Engineer: The target is the bacterial UPF0102 protein GXX44_04550, with this sequence: MKNKRALGNLGEKKALEYLRNLGYDILAVNFYSQRGEIDIIAEDKGTLSFVEVKTRTGKKFGDPEESITLKKRERIVRTALYYLHSRGWPRLSCRFDVLTVKIDPKTGDTEFNLTRDAFQLEGDTYRYVG

The starting nanobody, numbered sequentially along its chain, is: QVQLVESGGGLAKPGGSLRLSCVATGTKARPVFMGWYRQAPGKDRELVAEIFAGRLRRYADSVKGRFTISRDDAKNAVYLQMSDLKSEDTAVYYCNIEVVSVGSPSADTSDYWGQGTRVTVSS

Predicted structure:
């Protein structure tokens, strides 16, 4: 795979199919802001899920909980806050999920690893103060 | 058209207090974020504090427990209460707001900045 964007696009397509098969209701794909991007926004059984998709090839990448850097988390959280603000703060609870898509480049065989609630809106960066 | 009017800077002694104020005019949309950044001579501008919708606050590690951010949505105003001031707090403090316009599939944001207010902490 010589083109990172082509691999990422394939991974996102497979992620959408997988999430739909799990019963996620897809609300938005590639939601952008100047501060970052959210790959998939979906509803899972009454919870609003902001999903980061990570696409990999080969079996050398086996860690389902590979850390997202604090800077990346901040960008995702900030973009999610723009989305929530625009929707008037829906009464749904929300969470941040990470979905790893592993594609065997020779066979096309695909493995999925979904980590629900991988990080939270309130964490090391933001605090409710009250 | 958007204007940010800052006030409250000045000279303080170590251990003292100042309260910065910033009022935003010229926007119909409620800002999604309001906050304060600072820049000391020879250093990069850094976030001091920001507040989202009066619910979520973020502070730089160097000011936690000493500074408090708040906002008044009726006035489109943001405040920074600075206590236990230290010489390293000496900087120009800039008010910042973000206004968001959301279409699908994107959020377009516009940042607006005040002209800055000087805070000097010296013995």
């Amino acid at each position: 795979m010589k083109n990172k964007r082509a691999l990422g696009n394939l991974g996102e397509k497979k992620a959408l199919e997988y999430l739909r098969n799990l019963g996620y209701d897809i609300l938005a794909v590639n939601f952008y802001s100047q501060r970052g991007e959210i790959d998939i926004i979906a509803e899972d059984k009454g919870t609003l899920s902001f999903v980061e998709v990570k696409t990999r090839t080969g079996k050398k990448f086996g860690d389902p909980e590979e850390s997202i850097t604090l800077k990346k988390r901040e960008r995702i959280v900030r973009t999610a806050l723009y989305y929530l603000h625009s929707r008037g703060w829906p009464r749904l609870s929300c969470r941040f999920d990470v979905l790893t898509v592993k594609i065997d480049p020779k066979t096309g065989d695909t493995e999925f690893n979904l980590t629900r609630d991988a990080f939270q809106l309130e964490g090391d960066t933001y605090r409710y103060v009250g | 058209q958007v204007q940010l009017v800052e006030s409250g800077g000045g000279l303080a002694k170590p251990g003292g207090s100042l309260r910065l104020s910033c009022v935003a005019t010229g926007t119909k949309a409620r800002p999604v974020f309001m906050g304060w950044y600072r820049q000391a001579p020879g250093k990069d501008r850094e976030l001091v504090a920001e507040i989202f919708a009066g619910r979520l606050r973020r502070y730089a590690d160097s000011v936690k427990g000493r500074f408090t951010i708040s906002r008044d949505d009726a006035k489109n105003a943001v405040y920074l209460q600075m206590s236990d001031l230290k010489s390293e707090d000496t900087a120009v403090y800039y008010c910042n707001i973000e206004v968001v316009s959301v279409g699908s599939p994107s959020a377009d944001t516009s940042d607006y900045w005040g002209q800055g207010t000087r805070v000097t902490v010296s013995s």

Analyst: All structures and binding effects here are predicted from modelled interfaces, not measured.

Engineer: What happens when the nanobody takes A53L, V102H, A107F and D111W?

Analyst: Predicted affinity decreases sharply, and no reliable complex emerges. In the starting CDR3, Val102 and Ala107 lie against target Phe31, while Asp111 forms a salt bridge with target Arg35. Tryptophan removes that charge, and the larger side chains may crowd the interface, but no single mutation can be blamed.

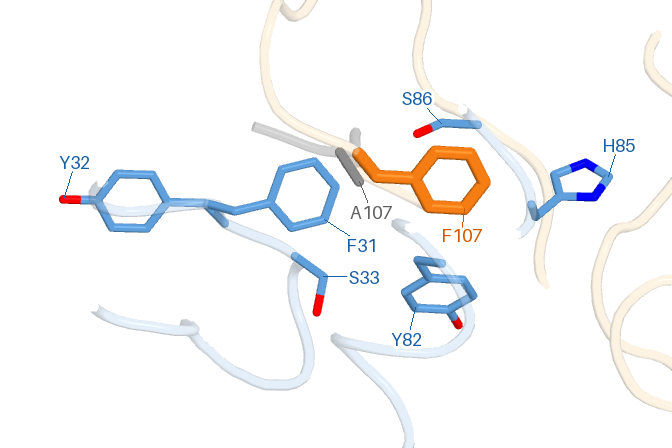
A107F is shown with target Phe31, Tyr32 and Tyr82, with the old side chain gray, the new one orange and target residues blue. Only one of the repeated predictions is pictured each time, with dashes for its possible hydrogen bonds; the text counts only contacts that most of the models share.

Engineer: How about R30N, R57K, S106A and A107G?

Analyst: They are predicted to impair binding. Lys57 keeps arginine's backbone hydrogen bond to target Arg127. In CDR3, however, Ala106 only grazes target Tyr32, and Gly107 loses alanine's contacts with target Phe31 and Tyr82, its backbone bonding to Gln34 instead of Tyr32. That loosened loop is a plausible cause.

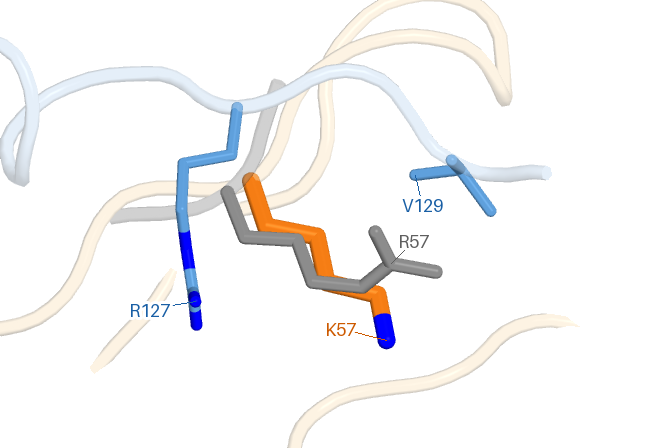
R57K is shown with target Arg127 and Val129.

Engineer: And V32I, R57K, G103N and D108Y?

Analyst: Predicted affinity is essentially unchanged, so the starting design remains the current lead. Ile32 in CDR1 touches target Tyr82 and His85 as valine does, and Lys57 again preserves the contacts with target Arg127 and Val129. Positions 103 and 108 hardly engage the target with either residue.

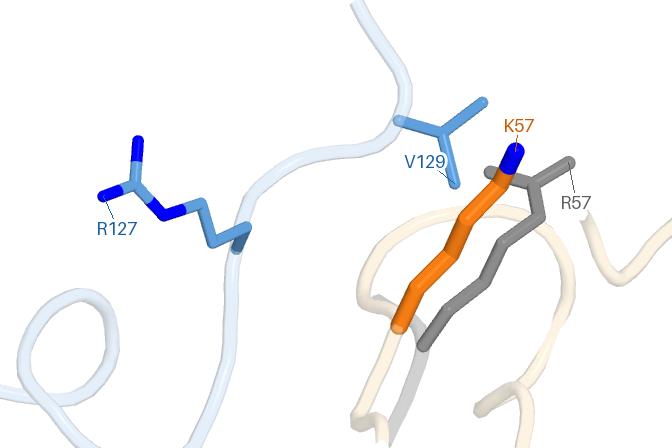
R57K appears beside target Arg127 and Val129.

Engineer: What does R58K do together with S106Y?

Analyst: The pair leaves predicted binding about level and is not kept. In CDR2, Lys58 loses arginine's salt bridge to target Glu74, along with its close approach to the like-charged target Arg78. Tyr106 adds contact with target Ser33 and a hydrogen bond to Gln34. Gains and losses may cancel.

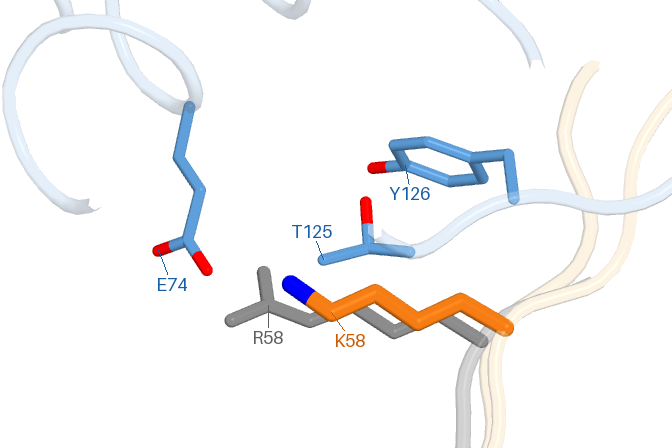
R58K is shown with target Glu74, Thr125 and Tyr126.

Engineer: Suppose we combine R57F, R58K, D108G and D111S.

Analyst: That is predicted to impair binding severely, leaving no trustworthy pose. The mutations remove both Arg58, which pairs with target Glu74, and Asp111, which pairs with target Arg35. Weaker charge pairing could matter, though the aromatic at 57 or added flexibility at 108 could too.

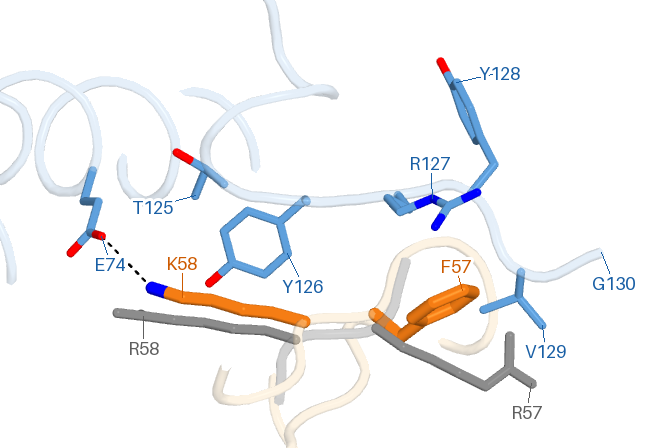
R57F and R58K are shown with target Glu74 and the stretch from Thr125 to Gly130.

Engineer: What about V32F alone?

Analyst: Predicted affinity decreases. Phe32 retains valine's contacts with target Tyr82 and His85 and also reaches Leu81, so the contacts don't explain the decline. Since isoleucine is tolerated in a combination, this spot against the target helix may suit a branched aliphatic group better than a rigid ring.

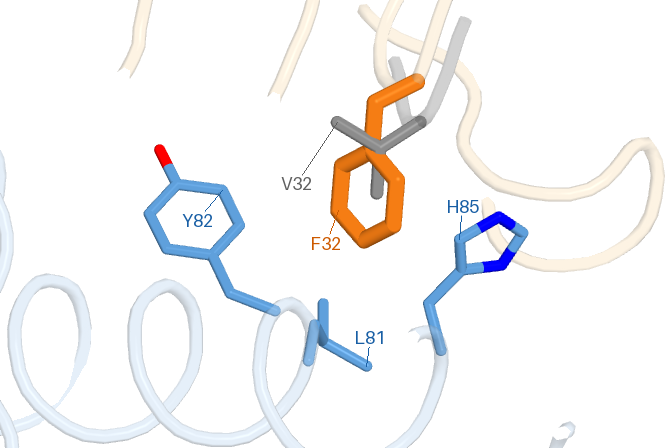
V32F is shown with target Leu81, Tyr82 and His85.

Engineer: How does a variant with E50I, E98W, D108Q and T109H fare?

Analyst: There is a large decrease in predicted affinity, with no dependable binding arrangement. In the current lead, Glu50 in CDR2 and Glu98 in CDR3 both form salt bridges with target Arg78, and Glu98 also pairs with Arg35. Hydrophobic replacements would leave those arginines without their partners, although four simultaneous mutations obscure the cause.

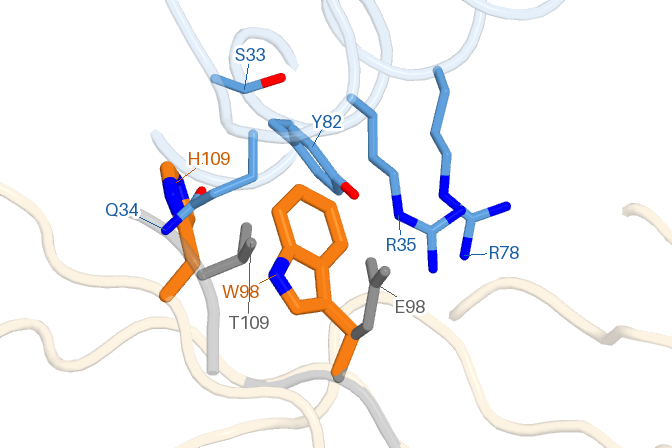
E98W and T109H, laid onto the earlier design's pose, are shown with target Gln34, Arg35, Arg78 and Tyr82.

Engineer: And F52I, V100L, P105M and A107H?

Analyst: These are predicted to impair binding greatly, and the nanobody cannot be placed with confidence. Its Phe52 normally covers target Leu81, His85 and Trp89, while Val100 and Ala107 both meet target Tyr82. Losing the ring and enlarging two side chains around that tyrosine may spoil the fit.

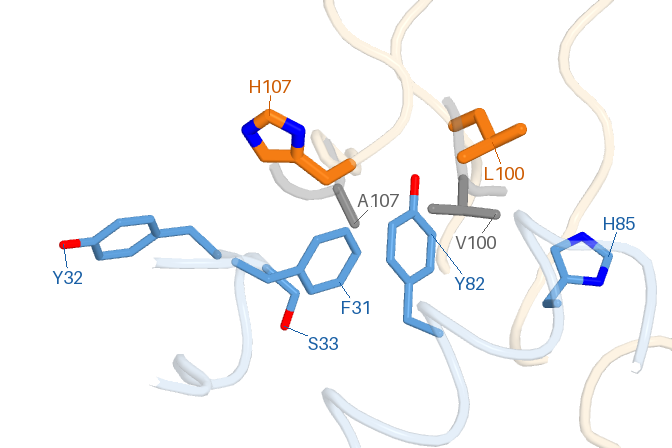
A107H and V100L are shown with target Phe31, Tyr82 and His85.

Engineer: What is the effect of E98Y by itself?

Analyst: Predicted affinity decreases steeply, and this mutation alone is enough to leave the pose uncertain. Glu98 bridges target Arg35 and Arg78 and hydrogen-bonds to Tyr82. Tyrosine can form hydrogen bonds but is neutral and bulkier, which suggests that this positive site needs a compact acid.

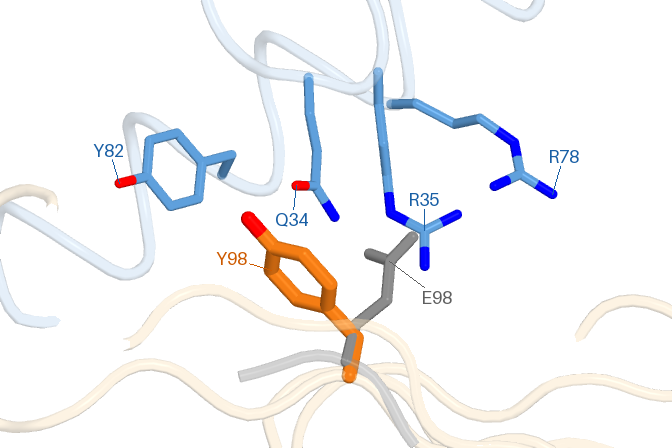
E98Y is shown with target Arg35, Arg78 and Tyr82.

Engineer: What about T109S?

Analyst: It is predicted to impair binding. Ser109 in CDR3 keeps threonine's backbone and side-chain hydrogen bonding to target Gln34 but loses contact with Tyr82. Serine lacks threonine's methyl group, which probably helps make that contact in this design.

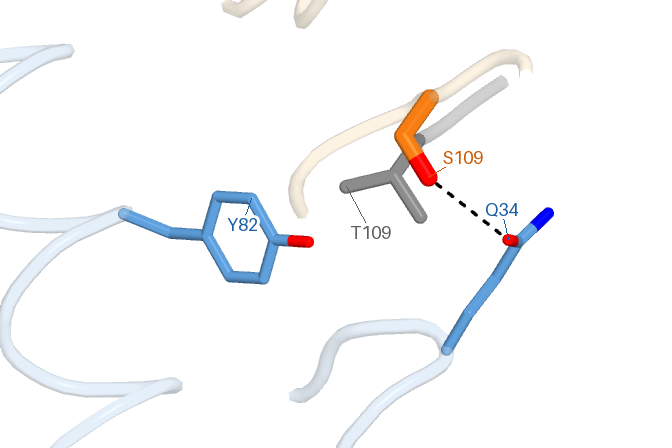
T109S is shown with target Gln34 and Tyr82.

Engineer: And T109S together with R55G, S101P and P105G?

Analyst: Here predicted affinity decreases. Gly55 gives up arginine's contact with target Trp89, and Gly105 loses proline's backbone hydrogen bond to target Tyr32. Ser109 loses target Tyr82 and its backbone bond to Gln34, while position 101 stays clear of the target. New contacts elsewhere, including nanobody Tyr37 with target Arg35, apparently don't compensate.

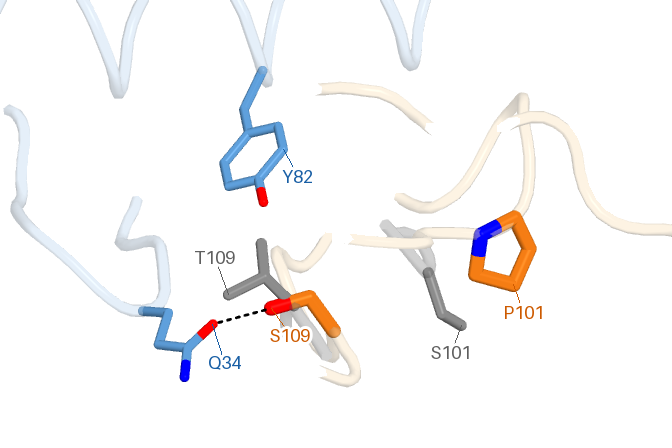
T109S and S101P are shown with target Gln34 and Tyr82.

Engineer: What do F52L and E98H do?

Analyst: They are predicted to impair binding drastically, and no credible complex forms in the model. Leucine offers the target helix less surface than Phe52, and histidine cannot supply Glu98's negative charge to target Arg35 and Arg78. Given the E98Y result, losing the acid may be sufficient.

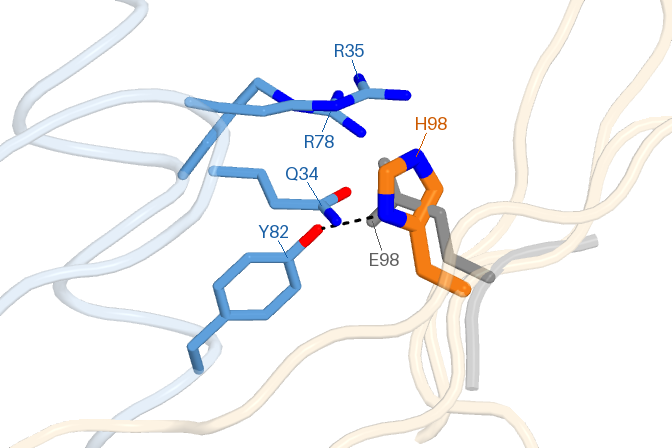
E98H is shown with target Arg35, Arg78 and Tyr82.

Engineer: How about S104G with P105V?

Analyst: Predicted affinity increases, and this variant becomes the current lead. Gly104 brushes target Phe31, where serine has no stable contact, and Val105 preserves the backbone hydrogen bond to target Tyr32. Such small contact changes don't explain the gain. Adding glycine and removing proline may let CDR3 settle better along the target strand.

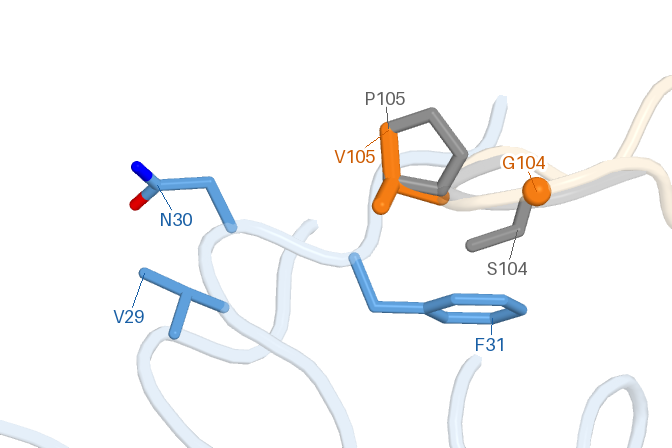
P105V and S104G are shown with target Val29, Asn30 and Phe31.

Engineer: What does A53S do on that background?

Analyst: Predicted affinity holds about steady, so the mutation is not kept. Ala53 in CDR2 just grazes target His85, and serine's hydroxyl finds no lasting partner. Nanobody Arg30 gains a backbone hydrogen bond to that histidine, without an evident benefit.

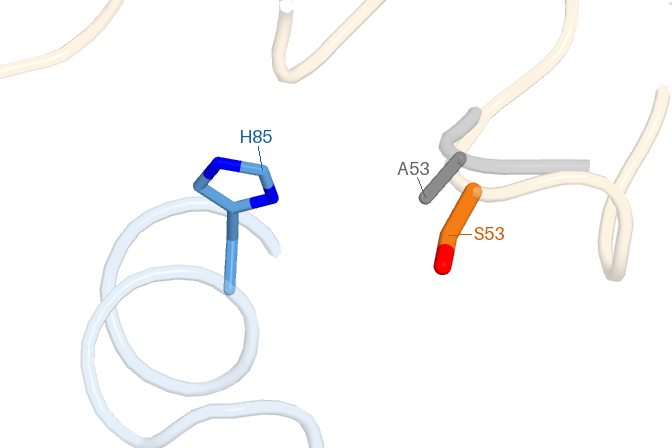
A53S is shown with target His85.

Engineer: And S106Y alone, added to Gly104 and Val105?

Analyst: This is predicted to improve binding and is carried forward. Serine touches only target Tyr32, whereas tyrosine also lies against Ser33 and hydrogen-bonds to Gln34, so a ring with a polar tip seems to suit this surface. Nanobody Val105 now rests against target Phe31 and Tyr32, and Asp108 bonds to target Gln34. The earlier neutral result with Tyr106 could reflect either R58K or the different loop.

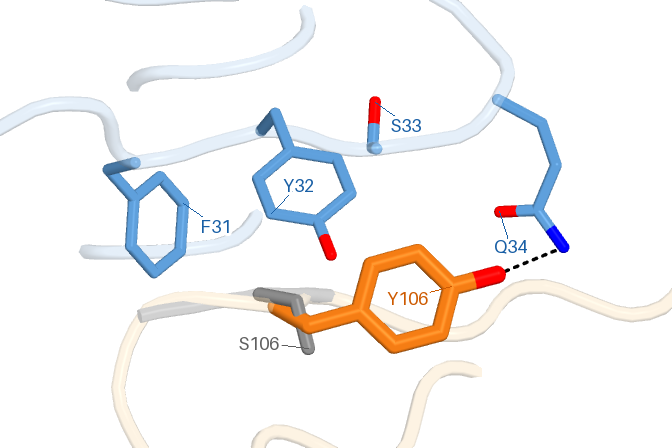
S106Y is shown with target Phe31, Tyr32, Ser33 and Gln34.

Engineer: What happens with P31Y, A53S, R55G and T109S?

Analyst: Predicted affinity increases, making this the current lead. Ser53 now hydrogen-bonds to target His85. Gly55 loses arginine's contacts with target Trp89 and Val129, but nanobody Phe52 reaches target Pro90 and Leu56 reaches target Arg127, while Arg58 is no longer close to target Arg78. Tyr31, like proline, only skims target His85. Ser109 keeps both Gln34 and Tyr82 on the target this time, perhaps explaining why it is tolerated. Three of these mutations appear earlier without a gain, so context may matter, and none can take the credit alone.

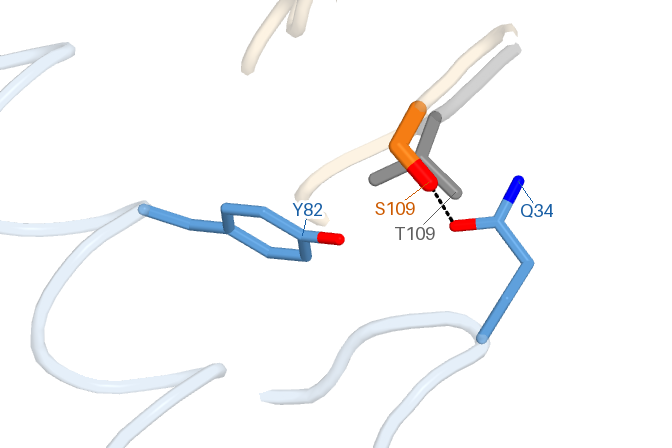
T109S is shown beside target Gln34 and Tyr82.

Engineer: Which design is best overall?

Analyst: That last variant, which carries P31Y, A53S, R55G, S104G, P105V, S106Y and T109S. Its modelled interface is confident, and its predicted affinity is far higher than the starting design's. Its sequence is: QVQLVESGGGLAKPGGSLRLSCVATGTKARYVFMGWYRQAPGKDRELVAEIFSGGLRRYADSVKGRFTISRDDAKNAVYLQMSDLKSEDTAVYYCNIEVVSVGGVYADSSDYWGQGTRVTVSS

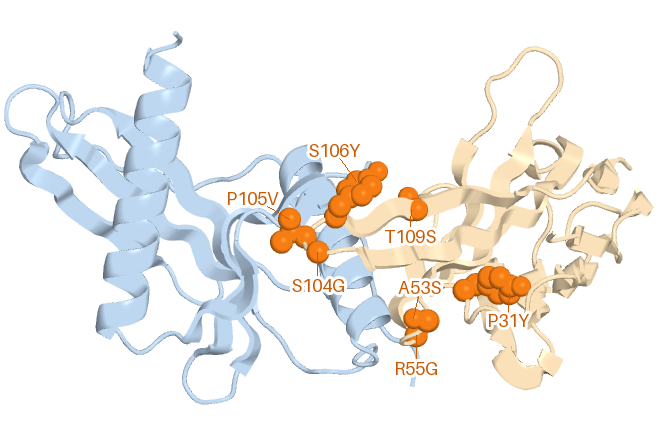
The final complex shows the target in pale blue, the nanobody in pale orange and the side chains that differ from the start as orange spheres.

Engineer: So what does this target want from a binder?

Analyst: The predictions favor acids facing target Arg35 and Arg78. Nanobody Glu98 has the clearest support, with Glu50 alongside it, while Arg58 supplies the opposite charge to target Glu74.

Against the target helix bearing Leu81, Tyr82 and His85, they favor a close hydrophobic fit: aromatics at nanobody positions 33 and 52, leucine at 56, and compact side chains at 32, 100 and 107. Several of these preferences rest only on contacts or combined mutations.

Along target Phe31 to Gln34, they favor Gly104 with Val105, tyrosine at 106, and backbone hydrogen bonds from 105 and 107 to target Tyr32. Position 109 appears to need a small hydroxyl side chain that bonds to target Gln34 while staying against Tyr82. Position 57 pairs with target Arg127 through its backbone and seems to accept arginine or lysine.

The predictions argue against replacing Glu98 with an aromatic, putting phenylalanine at 32, or loosening CDR3 from the target strand. They also counsel caution over removing Asp111 or enlarging Ala107, though those mutations appear only in combinations.